Client: The target is a LUD domain-containing protein from unclassified Flavobacteriales.

Target sequence: MSFIDRLKIVAGITKNDSTNAYEANNLEVSKDDPVDVIFAKKLIQNNGIFFYCDKKENLIKTMQALNKKLKINTIYCTEQRLQNLLEKSDIEYNSENYTSCDAIISSCEYLIAHHGKIMLSSKQLGSNAIKNLPKEHIVVAYTSQIVKNLNDAMSGINTRYIDNLPSTITTIASSREHNNNNILEGNIKNISVLLIEDFQDQKLI

Starting minibinder sequence: MSEEEELKLEQKKHERAMLLGLHSHNQIVEVDGDEEAKKVDLDKLAPMADKAAKAKSLKEFRREAKKLYKKFGKGFSFVKNDI

Backbone model:
């Protein structure tokens, strides 16, 4: 598949409410797709939402566009770096009480490309049970956090947290895969991913 | 790192930025529904992005990427100024 064709497919994904049959096939993963395109396609296929930010000046605008799309009043957020982003974006957050919040925002451990899943740990969730948190879940992640499969994600956890493993590790997904029903209903979420490029040696957060 | 390896890395970054950034930009346009976020003229942008993706040398890649940036970089943040 040519690069021009890949660009046209990506543009068609944004217009996915079209009656054109070729757009329904545009979400199929190609063996030539890079891992981050695979993740994005799988997330969208599972009814997740995907935004990409490559420069700091667009991060706030992207966060505001996402908030407007989701119509969120108050977000549960316990991570200081994400609280700073929400403050700069003029978005209200609560760090103490998730029961009054329309959504949760968090980082993640890994994005798992082949299944469009997101690995979270107690580093993001604290002592909270995922099933009790808001169904609207916004994940802010770097491109370097995308791994091919669950085995690579678990290997990464063991390497990063040697002798200090998180107390819990879980995955969330936007839908249950047809042939793989290992995910609990409480782990099915309305997922939005804000993916941040980190090849440019700039830290956006 | 050899020049050939550097070219492949820069082309990989270029392709990712175009694919992911175009999608995200078009979503912002859809949500805003206003003039602040401009629609992409894909018929003009795609061939220019393809020339950079097909470059056979780092010098050629930088030349084609610079042309793309001059035409689209001010209006479209996903068009990188990485020379």
């Amino acid at each position: 598949m040519s690069f021009i064709d890949r660009l046209k497919i990506v543009a068609g994904i944004t217009k996915n409410d079209s009656t054109n049959a070729y757009e329904a096939n545009n979400l199929e993963v190609s063996k030539d797709d890079p891992v981050d395109v695979i993740f994005a396609k799988k997330l969208i296929q599972n009814n997740g939402i995907f935004f990409y930010c490559d420069k700091k000046e667009n991060l706030i605008k992207t966060m505001q566009a996402l908030n407007k799309k989701l119509k969120i009043n108050t977000i549960y957020c316990t991570e200081q770096r994400l609280q700073n982003l929400l403050e700069k974006s003029d978005i209200e957050y609560n760090s103490e009480n998730y029961t009054s919040c329309d959504a949760i925002i968090s980082s993640c451990e890994y994005l798992i490309a082949h299944h469009g899943k997101i690995m979270l740990s107690s580093k993001q969730l604290g002592s909270n049970a995922i099933k009790n948190l808001p169904k609207e879940h916004i994940v802010v992640a770097y491109t370097s956090q995308i791994v091919k499969n669950l085995n690579d994600a678990m290997s990464g956890i063991n390497t990063r947290y040697i002798d200090n493993l998180p107390s819990t590790i879980t995955t969330i997904a936007s839908s249950r895969e047809h042939n793989n029903n290992n995910i609990l209903e409480g782990n099915i979420k309305n997922i939005s991913v804000l993916l941040i490029e980190d090849f440019q040696d700039q830290k956006l957060i | 790192m050899s020049e050939e390896e550097e070219l492949k890395l820069e082309q990989k970054k270029h392709e990712r930025a175009m694919l992911l950034g175009l999608h995200s930009h078009n979503q912002i346009v859809e949500v805003d529904g206003d003039e602040e976020a401009k629609k992409v003229d894909l018929d003009k942008l795609a061939p220019m992005a393809d020339k950079a993706a097909k470059a056979k040398s780092l010098k050629e890649f930088r030349r084609e990427a610079k042309k793309l940036y001059k035409k689209f970089g001010k209006g479209f943040s996903f068009v990188k100024n990485d020379i």

Consultant: The structures are computed models, so every effect on binding is a prediction rather than a measurement.

Client: The first round is His14→Phe, in the binder's first helix, where the histidine only grazes target Phe3. What happens?

Consultant: The change is predicted to be tolerated. Phenylalanine also just brushes Phe3, probably too lightly for its hydrophobic ring to matter. The starting design remains the current lead.

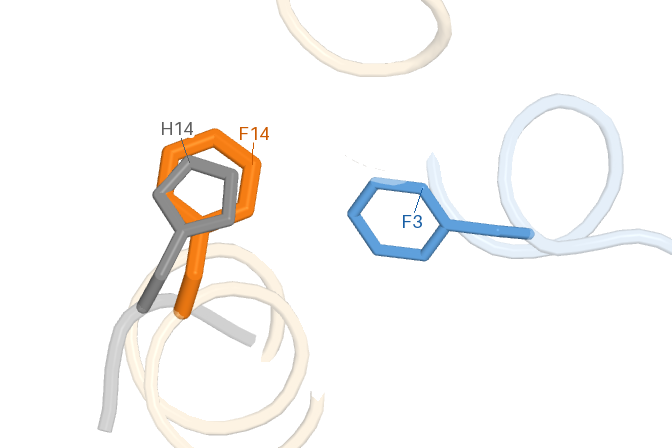
His14→Phe beside target Phe3, with the old side chain gray, the new one orange and target residues blue. These views use one predicted model apiece and draw its polar contacts as dashes; a bond that most other predictions lack is treated as absent in the text.

Client: What about Ala46→Lys, in helix 3? The alanine rests against target Ile4.

Consultant: The modelled interaction gets weaker, so alanine stays. The variant cannot be placed reliably, but a long, charged side chain may fit poorly against this nonpolar spot.

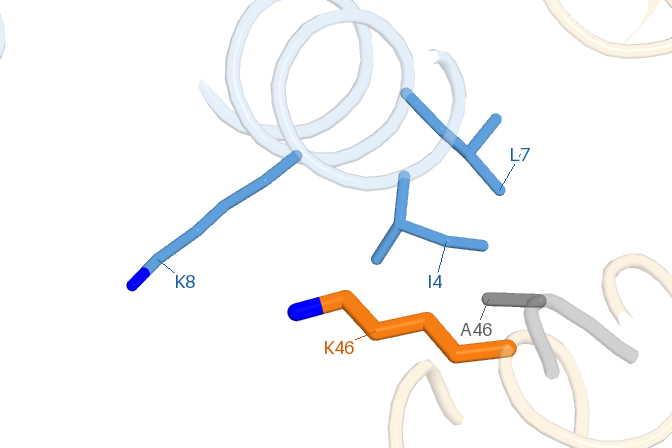
Ala46→Lys with target Ile4, Leu7 and Lys8.

Client: In the same helix, Ala53 touches target Phe3. How does Ala53→Phe fare?

Consultant: Predicted affinity is essentially unchanged, and the change is not kept. The ring still meets Phe3, while contacts gained and lost elsewhere may cancel out.

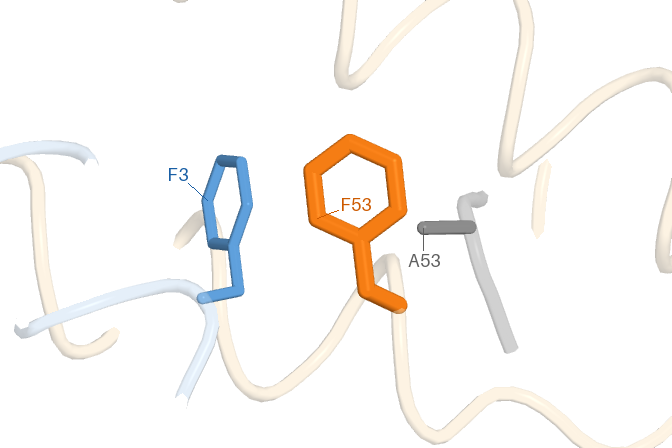
Ala53→Phe next to target Phe3.

Client: Next is Gln27→Asn + Phe78→Val. Gln27, in helix 1, hydrogen-bonds to the backbone of target Phe50 and lies against Phe51. The binder's loop residue Phe78 skims target Asp54.

Consultant: The modelled interface deteriorates sharply, and the pair is dropped. No dependable pose emerges. Asparagine may be too short to make the hydrogen bond, but this round cannot separate that from the loss of the aromatic ring.

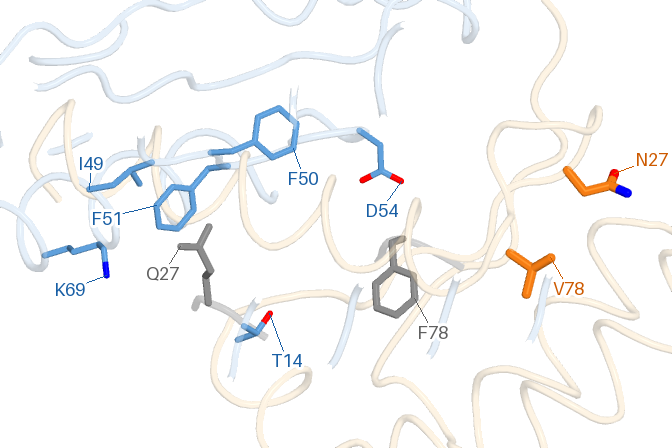
Gln27→Asn + Phe78→Val laid onto the earlier pose, with target Phe50, Phe51 and Asp54.

Client: And Ile28→Leu, where helix 1 contacts target Phe51?

Consultant: Predicted affinity holds steady, so the current lead stands. Leucine makes the same contact, suggesting that either hydrophobic shape serves.

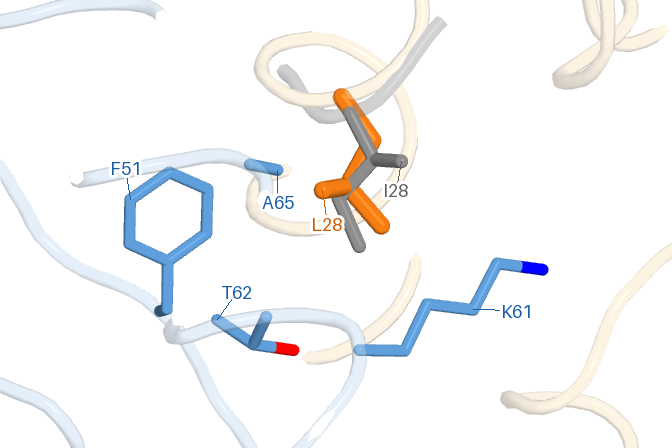
Ile28→Leu with target Phe51, Lys61, Thr62 and Ala65.

Client: What does Gly21→Phe + Ser24→Asn do? Both are in helix 1. Gly21 scarcely reaches target Tyr52, while Ser24 sits against Phe51 and Tyr52 and hydrogen-bonds to the Tyr52 backbone.

Consultant: Together they are predicted to weaken binding, and neither is kept. The variant's placement is uncertain. Both add bulk where the helix runs close to the target, so crowding is plausible, though either could be responsible.

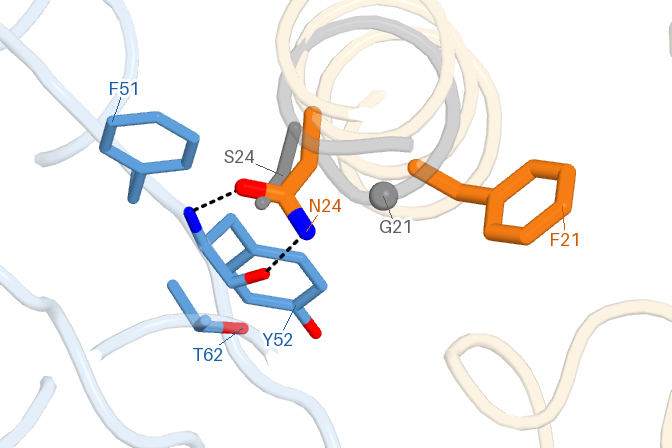
Gly21→Phe + Ser24→Asn with target Phe51, Tyr52 and Thr62.

Client: How about Gln27→Ile + Asp82→Tyr? That replaces the glutamine at target Phe50 and Phe51, plus a loop aspartate with no consistent target contact.

Consultant: Predicted affinity decreases, and the current lead stays. There is no trustworthy pose to inspect. Isoleucine's side chain cannot supply the hydrogen bond, a possible cause, but the tyrosine may contribute too.

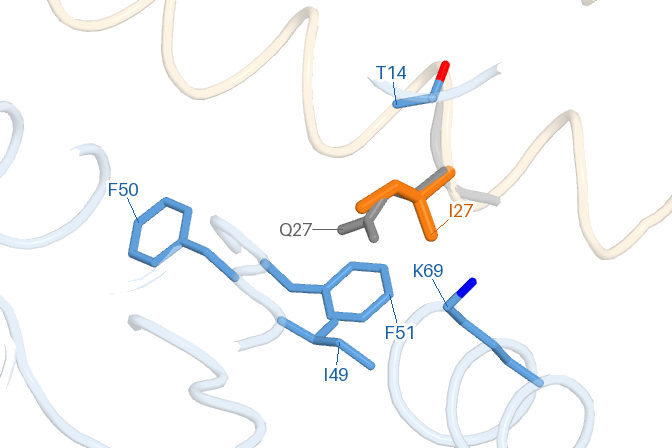
Gln27→Ile with target Ile49, Phe50 and Phe51.

Client: Leu20, in helix 1, nestles among target Asp36, Val37, Phe50 and Tyr52. What comes of Leu20→His?

Consultant: It is predicted to be severely damaging, so leucine stays. The new contacts are unresolved, but a flat, polar ring probably suits this largely hydrophobic pocket poorly.

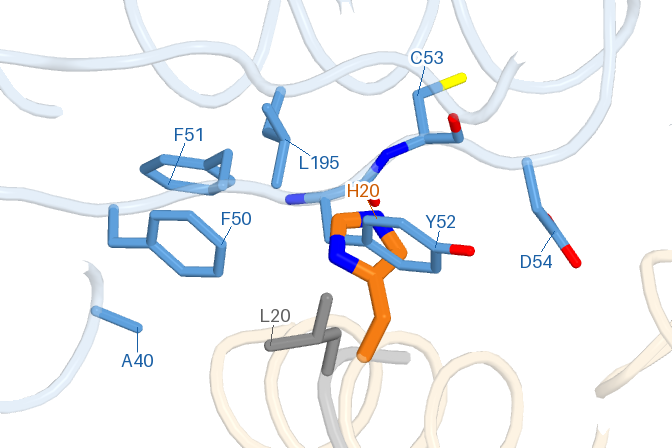
Leu20→His laid onto the earlier pose, with target Ala40, Phe50, Tyr52 and Leu195.

Client: What about Gln27→Tyr alone, again replacing the glutamine bonded to the target's Phe50 backbone?

Consultant: The modelled interaction gets weaker, and glutamine is retained. The binder has no well-defined placement. Along with the asparagine and isoleucine variants, this suggests that the site favors both glutamine's reach and its amide, although only this round isolates the position.

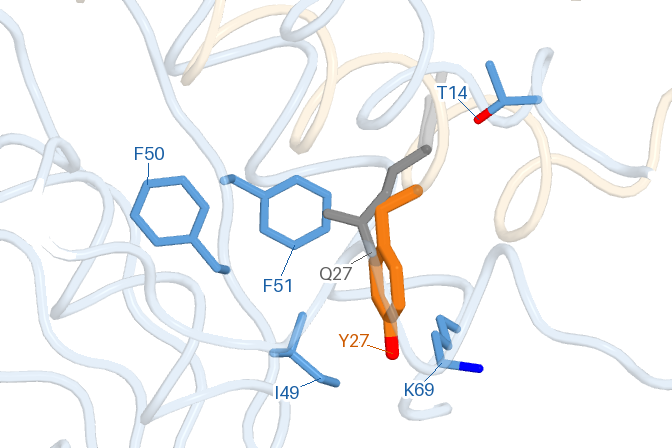
Gln27→Tyr with target Ile49, Phe50 and Phe51.

Client: In helix 3, Asp50 lies against target Ile4. What does Asp50→Leu do?

Consultant: The modelled interface improves, making this the current lead. Leucine also touches Ile4 and may be a better nonpolar partner in this pose. Elsewhere, binder Asp32 gains a salt bridge to target Lys68 and binder Ser77 meets target Lys55, while some other contacts disappear, so the cause need not be local.

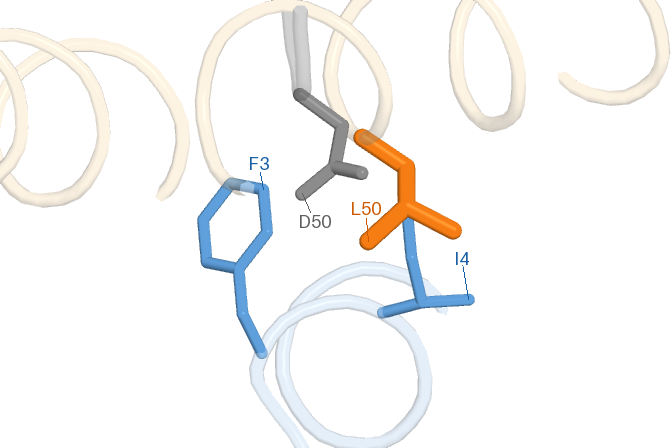
Asp50→Leu beside target Phe3 and Ile4.

Client: On that background comes Leu19→Tyr + Ser77→Lys. Leu19, in helix 1, contacts target Arg6, Leu7, Val10 and Val37. The binder's loop residue Ser77 touches target Lys55 and hydrogen-bonds to Asn58.

Consultant: Predicted affinity decreases steeply, and both are discarded. With no reliable pose, the cause stays open. Tyrosine might overfill the leucine's site, or lysine might lose the hydrogen bond and repel target Lys55.

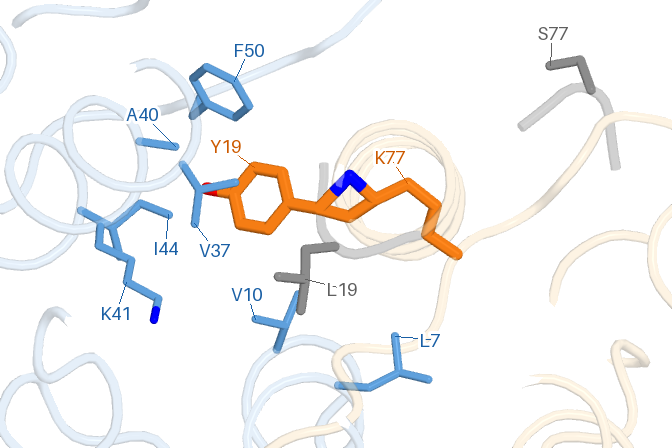
Leu19→Tyr + Ser77→Lys laid onto the earlier pose, with target Leu7, Val10 and Val37.

Client: And Phe78→Asn, at the loop position that only brushes target Asp54?

Consultant: That is predicted to weaken binding greatly, so phenylalanine stays. The variant's pose is uncertain, and the faint original contact does not explain the result. Since valine here was also part of a large predicted loss, the ring may support the loop's shape.

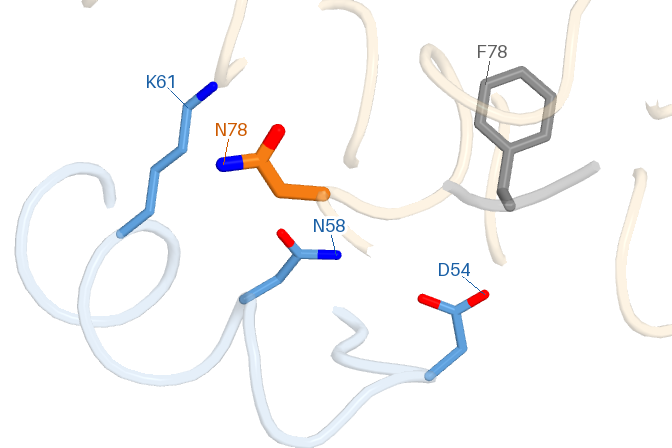
Phe78→Asn laid onto the earlier pose, with target Asp54, Asn58 and Lys61.

Client: What happens with Leu20→Ala, in the pocket formed by target Asp36, Val37, Phe50 and Tyr52?

Consultant: The modelled interaction gets much weaker, leaving the current lead in place. No convincing pose emerges, but alanine probably leaves the pocket underfilled. Taken with histidine, it suggests that size and hydrophobicity both matter.

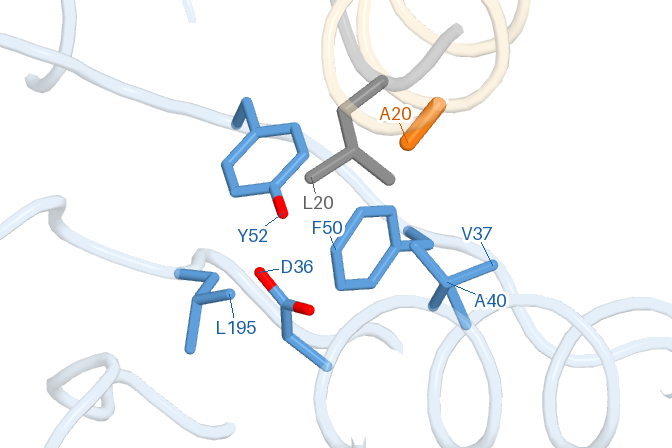
Leu20→Ala with target Asp36, Val37, Phe50 and Tyr52.

Client: Asp32, in helix 1, forms a salt bridge with target Lys68. How does Asp32→Leu fare?

Consultant: Predicted affinity increases greatly, and this becomes the current lead. Leucine settles against target Phe51, Ala65 and Lys69, and the pose shifts. Binder His23, Ser24 and Gln27 gain contacts with target Lys41, Phe50 and Ile44 respectively, while binder Leu19 and Val31 lose some. Burying nonpolar surface here is probably worth more than the salt bridge.

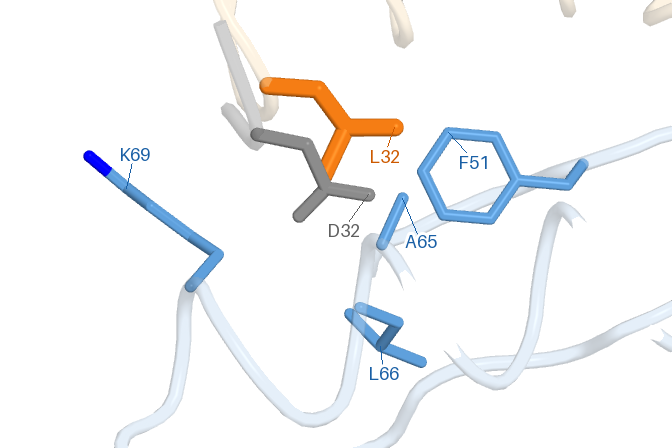
Asp32→Leu with target Phe51, Ala65, Leu66 and Lys69, the old binder laid onto the new pose.

Client: What about Pro47→Lys + Leu50→Asp, in helix 3? Pro47 hardly reaches target Ala11, and Leu50 rests on target Ile4.

Consultant: The pair is predicted to be advantageous, and both are carried forward. Lys47 only grazes target Ile4, which the restored Asp50 still contacts. The pose shifts again: binder Ala17, Leu19 and His23 pick up target Tyr52, Leu7 and Val10 respectively, while binder Val31 leaves target Phe51. Removing a proline may relax the helix, but neither change is isolated on this background. Leucine at position 50 is evidently dispensable here, despite its earlier predicted benefit.

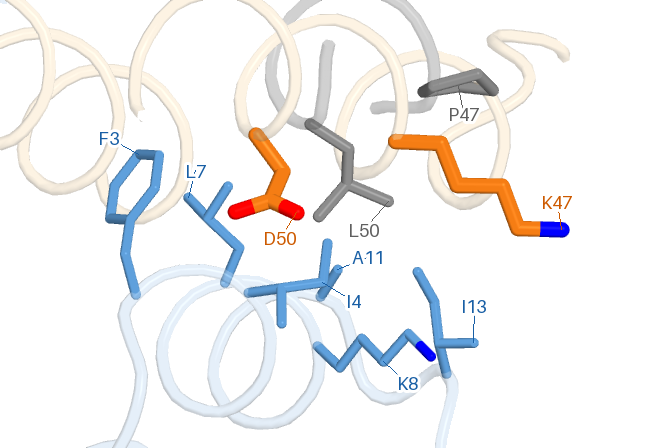
Pro47→Lys + Leu50→Asp with target Phe3, Ile4, Leu7 and Ala11.

Client: Which design ranks best overall?

Consultant: That last one, whose modelled interaction is far stronger than the starting design's. Its net changes are Asp32→Leu + Pro47→Lys.

Final sequence: MSEEEELKLEQKKHERAMLLGLHSHNQIVEVLGDEEAKKVDLDKLAKMADKAAKAKSLKEFRREAKKLYKKFGKGFSFVKNDI

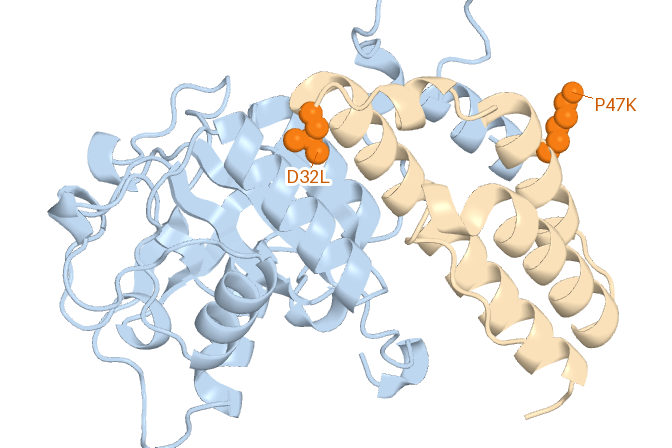
The final complex, with the target pale blue, the binder pale orange and side chains that differ from the start as orange spheres.

Client: So what does this target want from a binder?

Consultant: The predictions favor a helix that lays hydrophobic side chains around target Phe50, Phe51 and Tyr52. The clearest cases are binder Leu20, which fills a pocket, and Leu32, which outranks a salt-bridging aspartate. Position 28 accepts isoleucine or leucine. Among these, binder Gln27 and Ser24 hydrogen-bond to the target's backbone, while Leu19 covers target Leu7 and Val37. The evidence for Ser24 and Leu19 comes from paired changes. Binder Arg16 adds salt bridges to target Asp36 and Glu197, though no round tests it.

Along the target's N-terminal helix, the models favor alanine over lysine at binder position 46 and allow more latitude at 50 and 53. The best design also has lysine in place of proline at 47. In the binder's loop, they favor keeping aromatic Phe78, which ends up against target Tyr52, and more tentatively Ser77, which hydrogen-bonds to target Asn58.

The predictions argue against a small or polar residue at binder position 20, replacing Gln27, or removing the ring at 78. With less certainty, they also discourage extra bulk at 19, 21 and 24.